Antibody mutations at a charged surface of a Thermodesulfobium helix-turn-helix protein

A surface rich in charged and polar side chains is a difficult thing to bind, because those groups are already well served by water and an antibody has to replace the interactions it displaces. This site, on a helix-turn-helix protein from Thermodesulfobium, spread lysines, an arginine, an aspartate and several amides across helices and loops, alongside a tyrosine and a methionine. The binder was an antibody Fv. All structures and outcomes here were computed predictions, and none was measured at the bench.

Target sequence: MTNEFGKFLKEARIQKGINQRRLALLSGIDPGYVNKLESGKMPPPSPKVLKNIASVLGIDELDLYLRAGYITDDLTKKFSEEPEFSMMFYALKVLSKEEQKSILDFVKFKLENWEKADKSKN

Starting Fv: VH: EVQLQQSGPELVQPGASVKISCKTSGYTEDSYDIHWVKQSHGKSLEWIGGIFDGDDDISYKQSFKDKATLTVDKSSSTAYMELNSLTSEDSAVYYCATTNYDYWGQGTLVTVSA VL: DILLTQSPAILSVSPGERVSFSCRASQSVGISLHWFQQRINGSPRLLIEYGSQLQSGIPSRFSGSGSGTDFTLTINSVESEDIADYYCQQTRLDPYTFGSGTKLEIK

Folding the sequences together gives this model.
Amino acid sequence: MTNEFGKFLKEARIQKGINQRRLALLSGIDPGYVNKLESGKMPPPSPKVLKNIASVLGIDELDLYLRAGYITDDLTKKFSEEPEFSMMFYALKVLSKEEQKSILDFVKFKLENWEKADKSKN
Amino acid sequence: EVQLQQSGPELVQPGASVKISCKTSGYTEDSYDIHWVKQSHGKSLEWIGGIFDGDDDISYKQSFKDKATLTVDKSSSTAYMELNSLTSEDSAVYYCATTNYDYWGQGTLVTVSA
Amino acid sequence: DILLTQSPAILSVSPGERVSFSCRASQSVGISLHWFQQRINGSPRLLIEYGSQLQSGIPSRFSGSGSGTDFTLTINSVESEDIADYYCQQTRLDPYTFGSGTKLEIK
């Protein structure tokens, strides 16, 4: 497993000029957890945690989701083979920012419900 | 292989000071954090404080703020804890540990005798 | 300060039995709760980090569960080498704190 997510996170943090403890405090997580994320000893965190990190570092949260591996090769094939997925990306590019946010909020809502259902099955 | 080697046991008189060393070898992560923990005989572990990101960010538990002083010598990869004005209540084993507490020193016994 | 209450203070079990250690936090620590083993005259040894993640080199008979305020360490089948004191620790908020410990004895 390559550590491209962890390296990107570290570079962004250093460019922001804060240490691991400060990033953790501002993101509402543990400094040891930040250290493990950057060194590749933990999988990328949930979308909610990624959003907080992106906000603190002033970086685009979609870019962070992509680097965290939330878009897999299987998902990429589905986008290329399914016209509805291609239309979704086109819509995100041409819709107003307000409409884009509404779609993103709905996606976040669905992911949160999926995460709750997955935890309860375990 | 990460190892934390602490200095040997100390037998000291009340009112004295002691400086415990913790030399780190094999640590390859960019963040160098060292935590210090006290364990009195037969009692639980108590966090004293930590040095975060080298000597740039130092935190103490309030009860140790006037008792302990934490420093680091980056050139020798050695962290230090100095305990001052020792009393019998300071008699304990003192440990150093890394960022995630996954590596611990062997402990340093400090005995304060009359 | 976040108080960690471990119960019971002493567990006395026979070899092969299943045993559970309890740690309760005075406020939520999320997943930032870790478990340590300390054998007599030894340094603490990290067993479980972040509630449930087993450390490399720790036998699979150890497991952890819980989040928020209630956490459990379990040994599926106790062995004589497991005689030790067990501590929980939170690293969510300064000052970091440890529980009072649970001593495991083998009958």

Numbering runs sequentially along each chain and follows no antibody scheme. Each mutant was built from, and compared with, the best design up to that point, called the reference, which at first was the starting Fv.

The first mutant had tyrosine in place of heavy-chain Asp53, glycine in place of light-chain Ser32 and leucine in place of light-chain Tyr50. Their predicted effect was to weaken binding greatly, and no reliable complex emerged. In the reference, Asp53 lay against target Asn19, while Ser32 and Tyr50 both hydrogen-bonded to target Asp30. Tyr50 also bonded to the backbone of target Tyr33 and rested against target Asp30, Tyr33 and Met42. Glycine and leucine have no hydroxyl, so the aspartate probably lost partners.

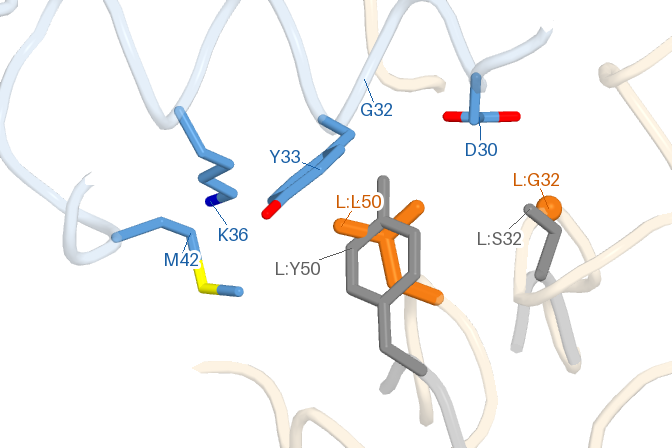
Leucine in place of light-chain Tyr50 and glycine in place of light-chain Ser32, near target Asp30, Tyr33 and Met42, with old side chains gray, new ones orange and target residues blue. The close-ups each come from a single predicted structure, whose polar contacts are dashed; some don't hold up in repeat predictions, and the text doesn't count them.

Isoleucine in place of light-chain Glu49 was paired with leucine in place of light-chain Tyr50. Here the modelled affinity dropped steeply, and the placement of the Fv was uncertain. Glu49, a framework residue, had formed a salt bridge with target Lys36. Two aliphatic side chains could supply neither that charge nor the tyrosine's hydrogen bonds.

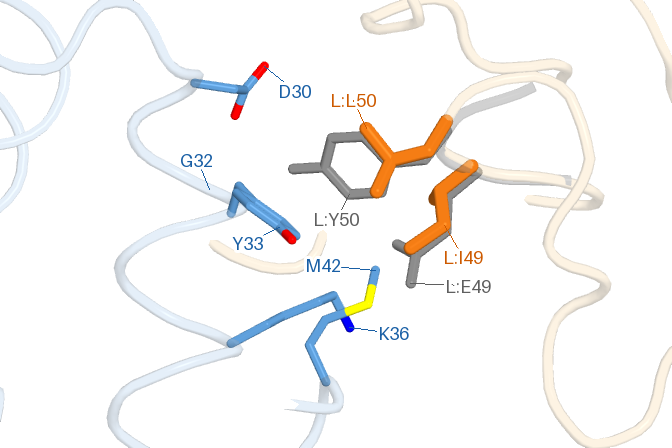
Isoleucine in place of light-chain Glu49 and leucine in place of light-chain Tyr50, overlaid on the reference pose near target Asp30, Tyr33 and Lys36.

Leucine in place of heavy-chain Asn100, glutamate in place of light-chain Tyr50 and histidine in place of light-chain Arg92 were likely a major setback, with no dependable binding geometry. Asn100 had sat against target Gly32 and Lys36, whereas Arg92 only grazed target Gly28. The glutamate may have been repelled by target Asp30, though its effect was not separated from the others.

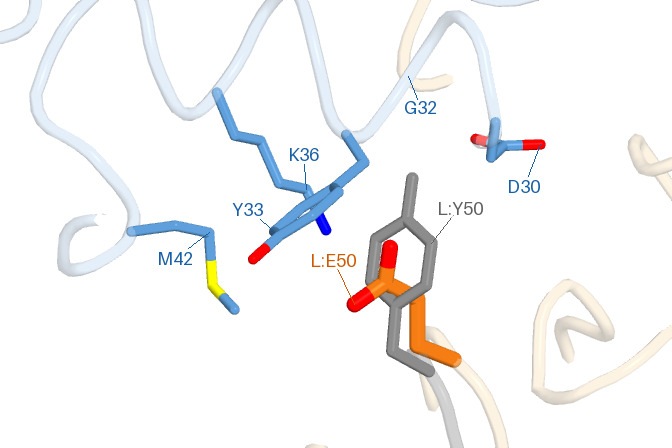
Glutamate in place of light-chain Tyr50, with target Asp30, Tyr33, Lys36 and Met42.

With aspartate in place of heavy-chain Glu29, glutamate in place of light-chain Gln53 and glutamate in place of light-chain Asp94, the predicted verdict on binding was an improvement. Heavy-chain Asp29 kept the hydrogen bond to target Asn35 but gave up a salt bridge to target Lys41. Light-chain Glu53 made less contact with target Met42 than glutamine had, and Glu94 preserved the salt bridge to target Arg21. These contacts did not explain the gain. The mutant became the reference.

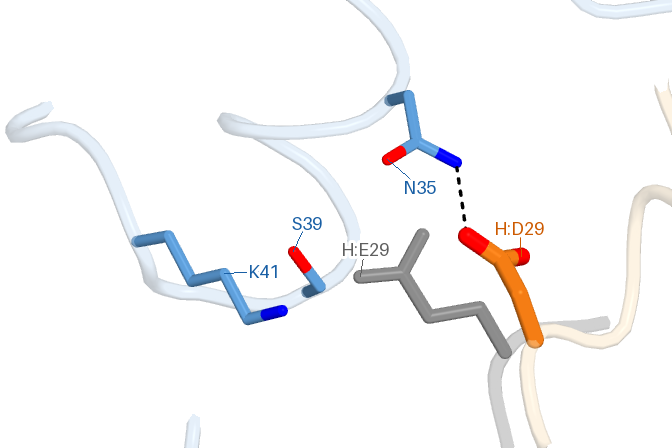
Aspartate in place of heavy-chain Glu29, with target Asn35, Ser39 and Lys41.

For phenylalanine in place of each of heavy-chain Asp53, light-chain Tyr50 and light-chain Tyr96, the model expected binding to fall sharply and could not settle on a complex. Tyr96 had only brushed target Pro31. At position 50 the ring survived without its hydroxyl, which suggested that hydrogen bonding mattered there, although a bulky ring replacing Asp53 beside target Asn19 could also have contributed.

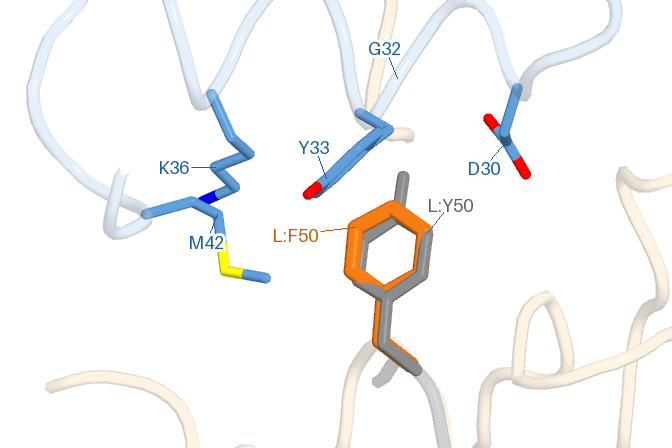
Phenylalanine in place of light-chain Tyr50, with target Asp30, Tyr33 and Met42.

In the light chain, threonine in place of Ser32, glutamate in place of Thr91 and aspartate in place of Glu94 were predicted to weaken binding severely, leaving no trustworthy pose. Ser32 and Thr91 had both hydrogen-bonded to target Asp30. A carboxylate at position 91 would face a like charge, and threonine's extra methyl might crowd position 32. Asp94 was a less likely cause, having paired with target Arg21 in the starting Fv.

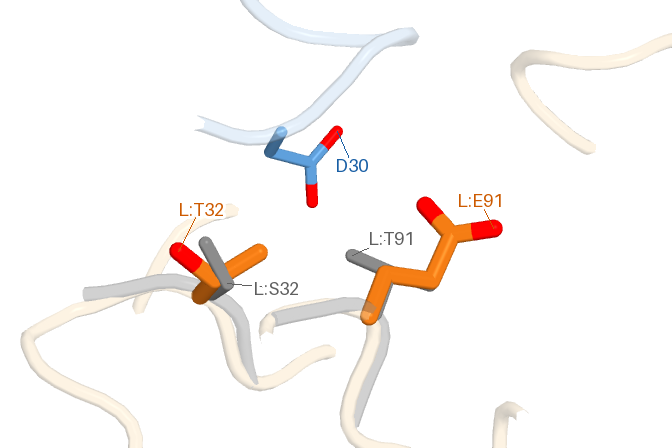
Threonine in place of light-chain Ser32 and glutamate in place of light-chain Thr91, overlaid on the reference pose beside target Asp30.

Another light-chain mutant carried glutamate in place of Ser32, aspartate in place of Glu53 and leucine in place of Glu94. This lowered computed affinity a great deal, and the Fv could not be placed with confidence. An acid again replaced a hydroxyl partner of target Asp30, and leucine could not continue the salt bridge to target Arg21. Glu53 had little contact to lose.

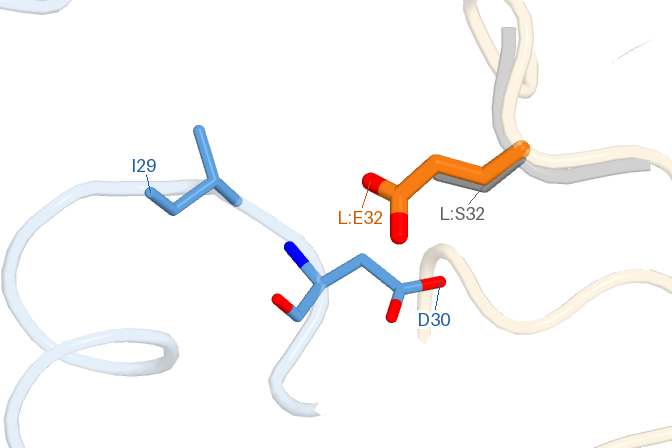
Glutamate in place of light-chain Ser32, overlaid on the reference pose near target Ile29 and Asp30.

Isoleucine in place of heavy-chain Ser59, alanine in place of light-chain Arg92 and methionine in place of light-chain Tyr96 were likely a setback. Ile59 made fuller contact with target Arg21, but the light-chain mutations shed faint contacts with target Gly28 and Pro31. Elsewhere, heavy-chain Ser31 lost its hydrogen bond to target Gln20, and heavy-chain Asp57 no longer lay closely against Arg21. These indirect losses may have outweighed the isoleucine's contribution.

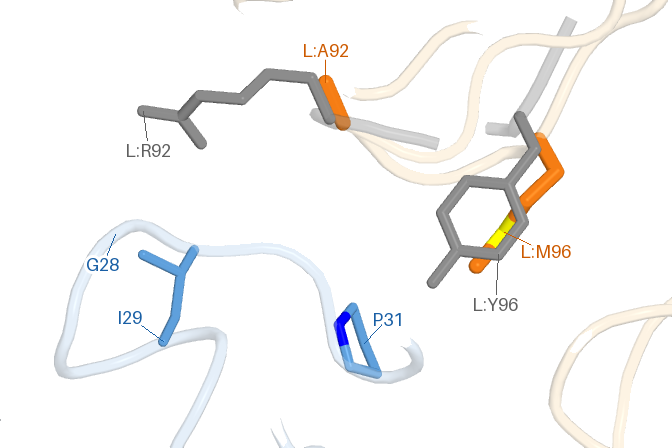
Alanine in place of light-chain Arg92 and methionine in place of light-chain Tyr96, with target Gly28, Ile29 and Pro31.

For a heavy chain with asparagine in place of Ser31, aspartate in place of Gly54 and proline in place of Asp55, the modelled verdict was better binding. Asn31 kept the hydrogen bond to target Gln20 and also nestled against it, as a longer amide can. Asp54 just reached target Asn19, while Pro55 made no lasting contact and may have stiffened the loop. Light-chain Glu53 closed on target Met42, although heavy-chain Asp53 and Asp57 and light-chain Ser32 lost some packing. No single mutation could be credited, and all three passed into the new reference.

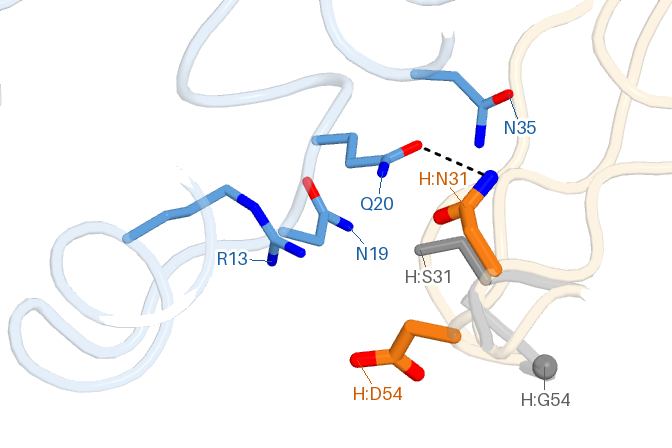
Asparagine in place of heavy-chain Ser31 and aspartate in place of heavy-chain Gly54, with target Asn19, Gln20 and Asn35.

For glutamate in place of Asn31, threonine in place of Ser59 and serine in place of Asp102, all in the heavy chain, the model expected binding to fall a long way. Glu31 gained a salt bridge to target Arg13 and stayed against target Gln20, but lost the hydrogen bond to it. Positions 59 and 102 remained marginal to target Arg21 and Lys36, respectively. The new ion pair apparently did not make up for the lost bond or the charge removed near Lys36.

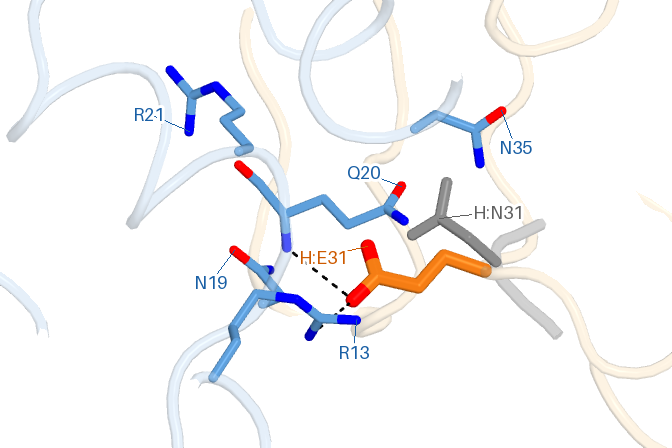
Glutamate in place of heavy-chain Asn31, with target Arg13, Asn19 and Gln20.

Serine in place of heavy-chain Asn31, glycine in place of heavy-chain Thr99 and glutamine in place of light-chain Glu53 weakened predicted binding considerably. Ser31 still hydrogen-bonded to target Gln20, without the added packing, and Gln53 still met target Met42. Glycine removed the threonine's contact with target Asn35, and heavy-chain Asn100 lost a hydrogen bond to that same residue. Small gains at target Pro31 and Gly28 did not compensate. Because the other two mutations restored starting residues, the glycine was the main suspect.

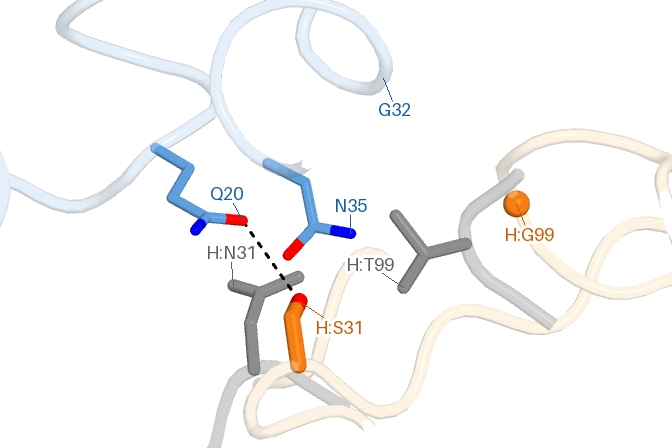
Serine in place of heavy-chain Asn31 and glycine in place of heavy-chain Thr99, with target Gln20, Gly32 and Asn35.

A light chain with tryptophan in place of Tyr50, tyrosine in place of Arg92 and aspartate in place of Glu94 had far lower modelled affinity and no well-defined complex. Tryptophan is aromatic and can donate a hydrogen bond, but its size and geometry probably could not reproduce the tyrosine's fit between target Asp30 and Tyr33. The mutant also gave up Arg92, which in this reference bonded to the backbone of target Gly28, and shortened the acid facing target Arg21.

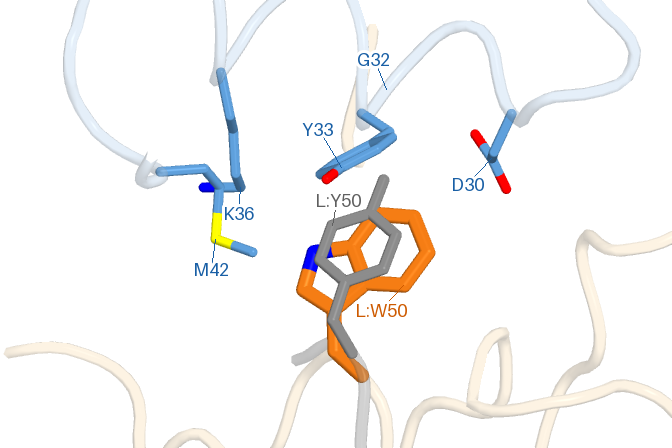
Tryptophan in place of light-chain Tyr50, with target Asp30, Tyr33, Lys36 and Met42.

Threonine in place of heavy-chain Asn31, lysine in place of light-chain Tyr50 and serine in place of light-chain Thr91 were likely a large step backward, yielding no credible pose. The mutations altered one partner of target Gln20 and two of target Asp30. Lysine might have complemented the aspartate, but it lacked the ring and brought positive charge near target Lys36.

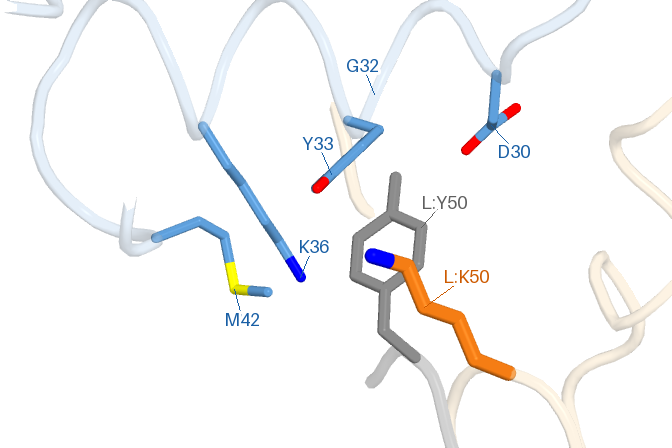
Lysine in place of light-chain Tyr50, with target Asp30, Tyr33 and Lys36.

With aspartate in place of light-chain Glu49 and methionine in place of light-chain Glu53, the computed verdict was improved binding. The shorter acid retained both the salt bridge and the close contact with target Lys36, and light-chain Tyr50 now leaned against that lysine too. Met53 lay against target Met42 as glutamate had, plausibly giving that nonpolar side chain a better-matched neighbour. The pair was carried forward as the reference.

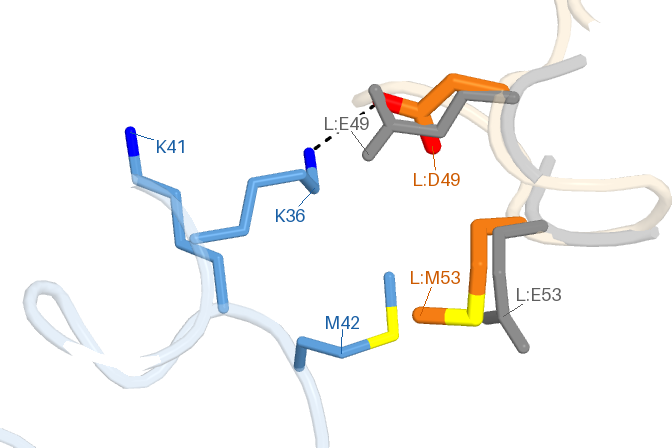
Aspartate in place of light-chain Glu49 and methionine in place of light-chain Glu53, with target Lys36, Lys41 and Met42.

For threonine in place of Asn31, methionine in place of Ile34 and asparagine in place of Thr99, all in the heavy chain, the model expected binding to fall. Thr31 touched target Gln20 without hydrogen-bonding to it, and Asn99 made only glancing contact with target Asn35. Position 34 stayed out of the interface. The two weakened contacts probably cost more than light-chain Tyr50 gained by reaching target Gly32.

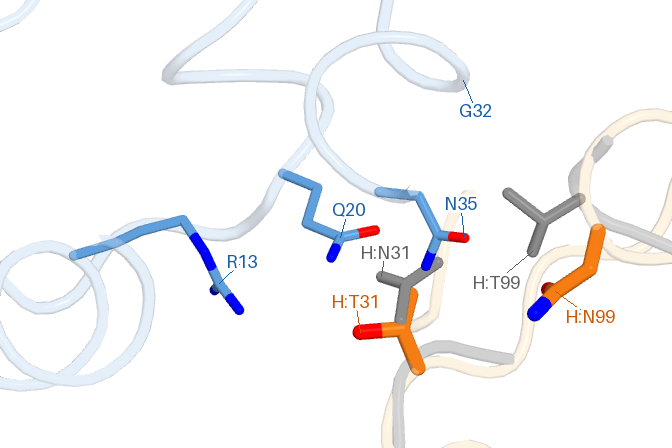
Threonine in place of heavy-chain Asn31 and asparagine in place of heavy-chain Thr99, with target Gln20, Gly32 and Asn35.

Tryptophan in place of heavy-chain Phe52, asparagine in place of light-chain Thr91 and valine in place of light-chain Tyr96 were predicted to weaken binding substantially. Trp52 covered target Asn19 as well as Arg21 and Pro31, but the backbone hydrogen bond from position 52 to Asn19 disappeared. Heavy-chain Pro55 made one instead and also met target Ile18, hinting at a shifted loop. Asn91 kept the bond to target Asp30 and added packing, while Val96 lost a faint contact with target Pro31. The contacts did not account for so large a drop.

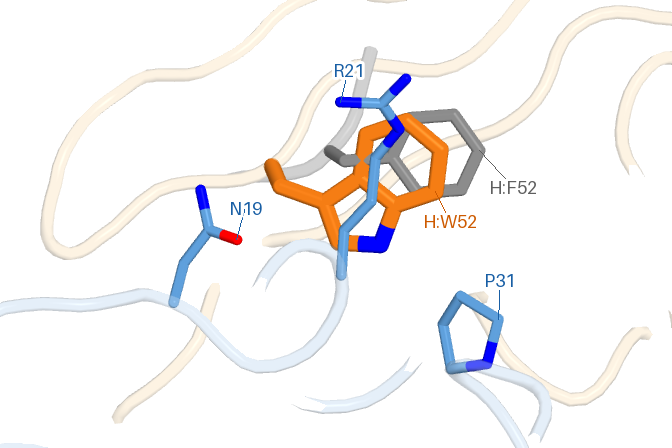
Tryptophan in place of heavy-chain Phe52, with target Asn19, Arg21 and Pro31.

Aspartate in place of heavy-chain Asn31, together with glycine in place of heavy-chain Thr99, lowered predicted affinity steeply. Asp31 stayed beside target Gln20 but lost the hydrogen bond, perhaps because a carboxylate cannot donate one. Glycine again abandoned target Asn35, and light-chain Tyr50 slipped off target Lys36. New contacts from light-chain Ile31 to target Tyr33 and from light-chain Gln55 to Lys36 did not offset the losses.

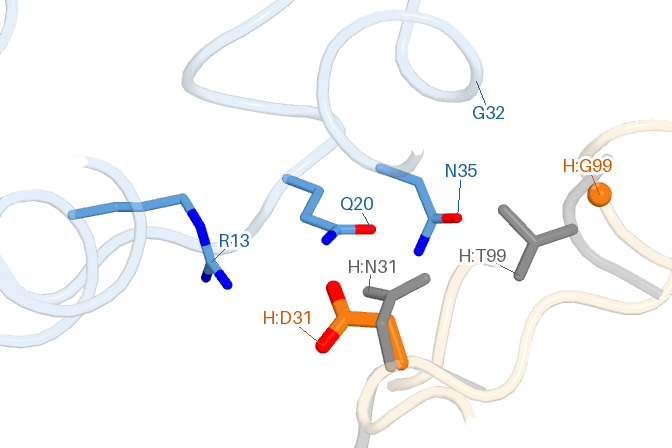
Aspartate in place of heavy-chain Asn31 and glycine in place of heavy-chain Thr99, with target Gln20, Gly32 and Asn35.

The best design overall was the reference that introduced light-chain Asp49 and Met53. It also carried light-chain Glu94 and heavy-chain Asp29, Asn31, Asp54 and Pro55. Its interface was modelled with confidence, and its predicted binding was far better than that of the starting Fv.

Final Fv: VH: EVQLQQSGPELVQPGASVKISCKTSGYTDDNYDIHWVKQSHGKSLEWIGGIFDDPDDISYKQSFKDKATLTVDKSSSTAYMELNSLTSEDSAVYYCATTNYDYWGQGTLVTVSA VL: DILLTQSPAILSVSPGERVSFSCRASQSVGISLHWFQQRINGSPRLLIDYGSMLQSGIPSRFSGSGSGTDFTLTINSVESEDIADYYCQQTRLEPYTFGSGTKLEIK

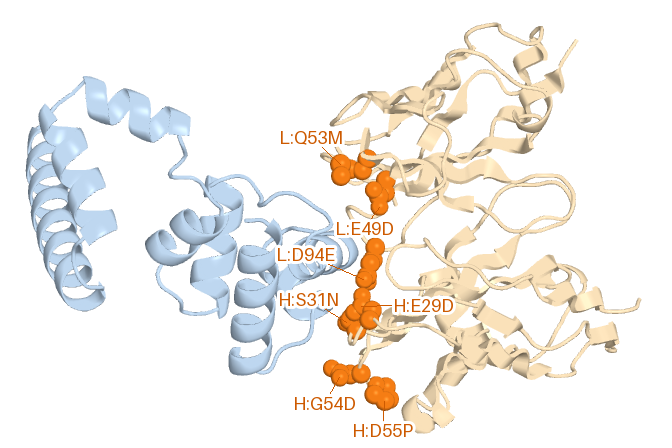
The whole final complex, with the target pale blue, the Fv pale orange and the side chains that differ from the start as orange spheres.

Since mutations always came in groups, preferences at single positions remained inferences. The predictions favored neutral hydroxyl groups around target Asp30, supplied by light-chain Ser32, Thr91 and Tyr50. The tyrosine also contacted target Tyr33, Lys36 and Met42, and every mutant that replaced it lost a reliable pose. Acids suited the target's basic residues, with heavy-chain Asp30 at Lys10, heavy-chain Asp57 and light-chain Glu94 at Arg21, and light-chain Asp49 at Lys36. Nonpolar contact came from light-chain Met53 at target Met42 and heavy-chain Phe52 at target Arg21 and Pro31.

For the target's amides, the predictions favored compact polar side chains from the heavy chain: Asn31 at Gln20, Asp54 and Asp57 at Asn19, and Asp29, Thr99 and Asn100 around Asn35. They argued against replacing light-chain Tyr50, putting acids next to target Asp30, trimming heavy-chain Thr99 to glycine, or giving up the hydrogen bond to target Gln20, even in exchange for a new salt bridge.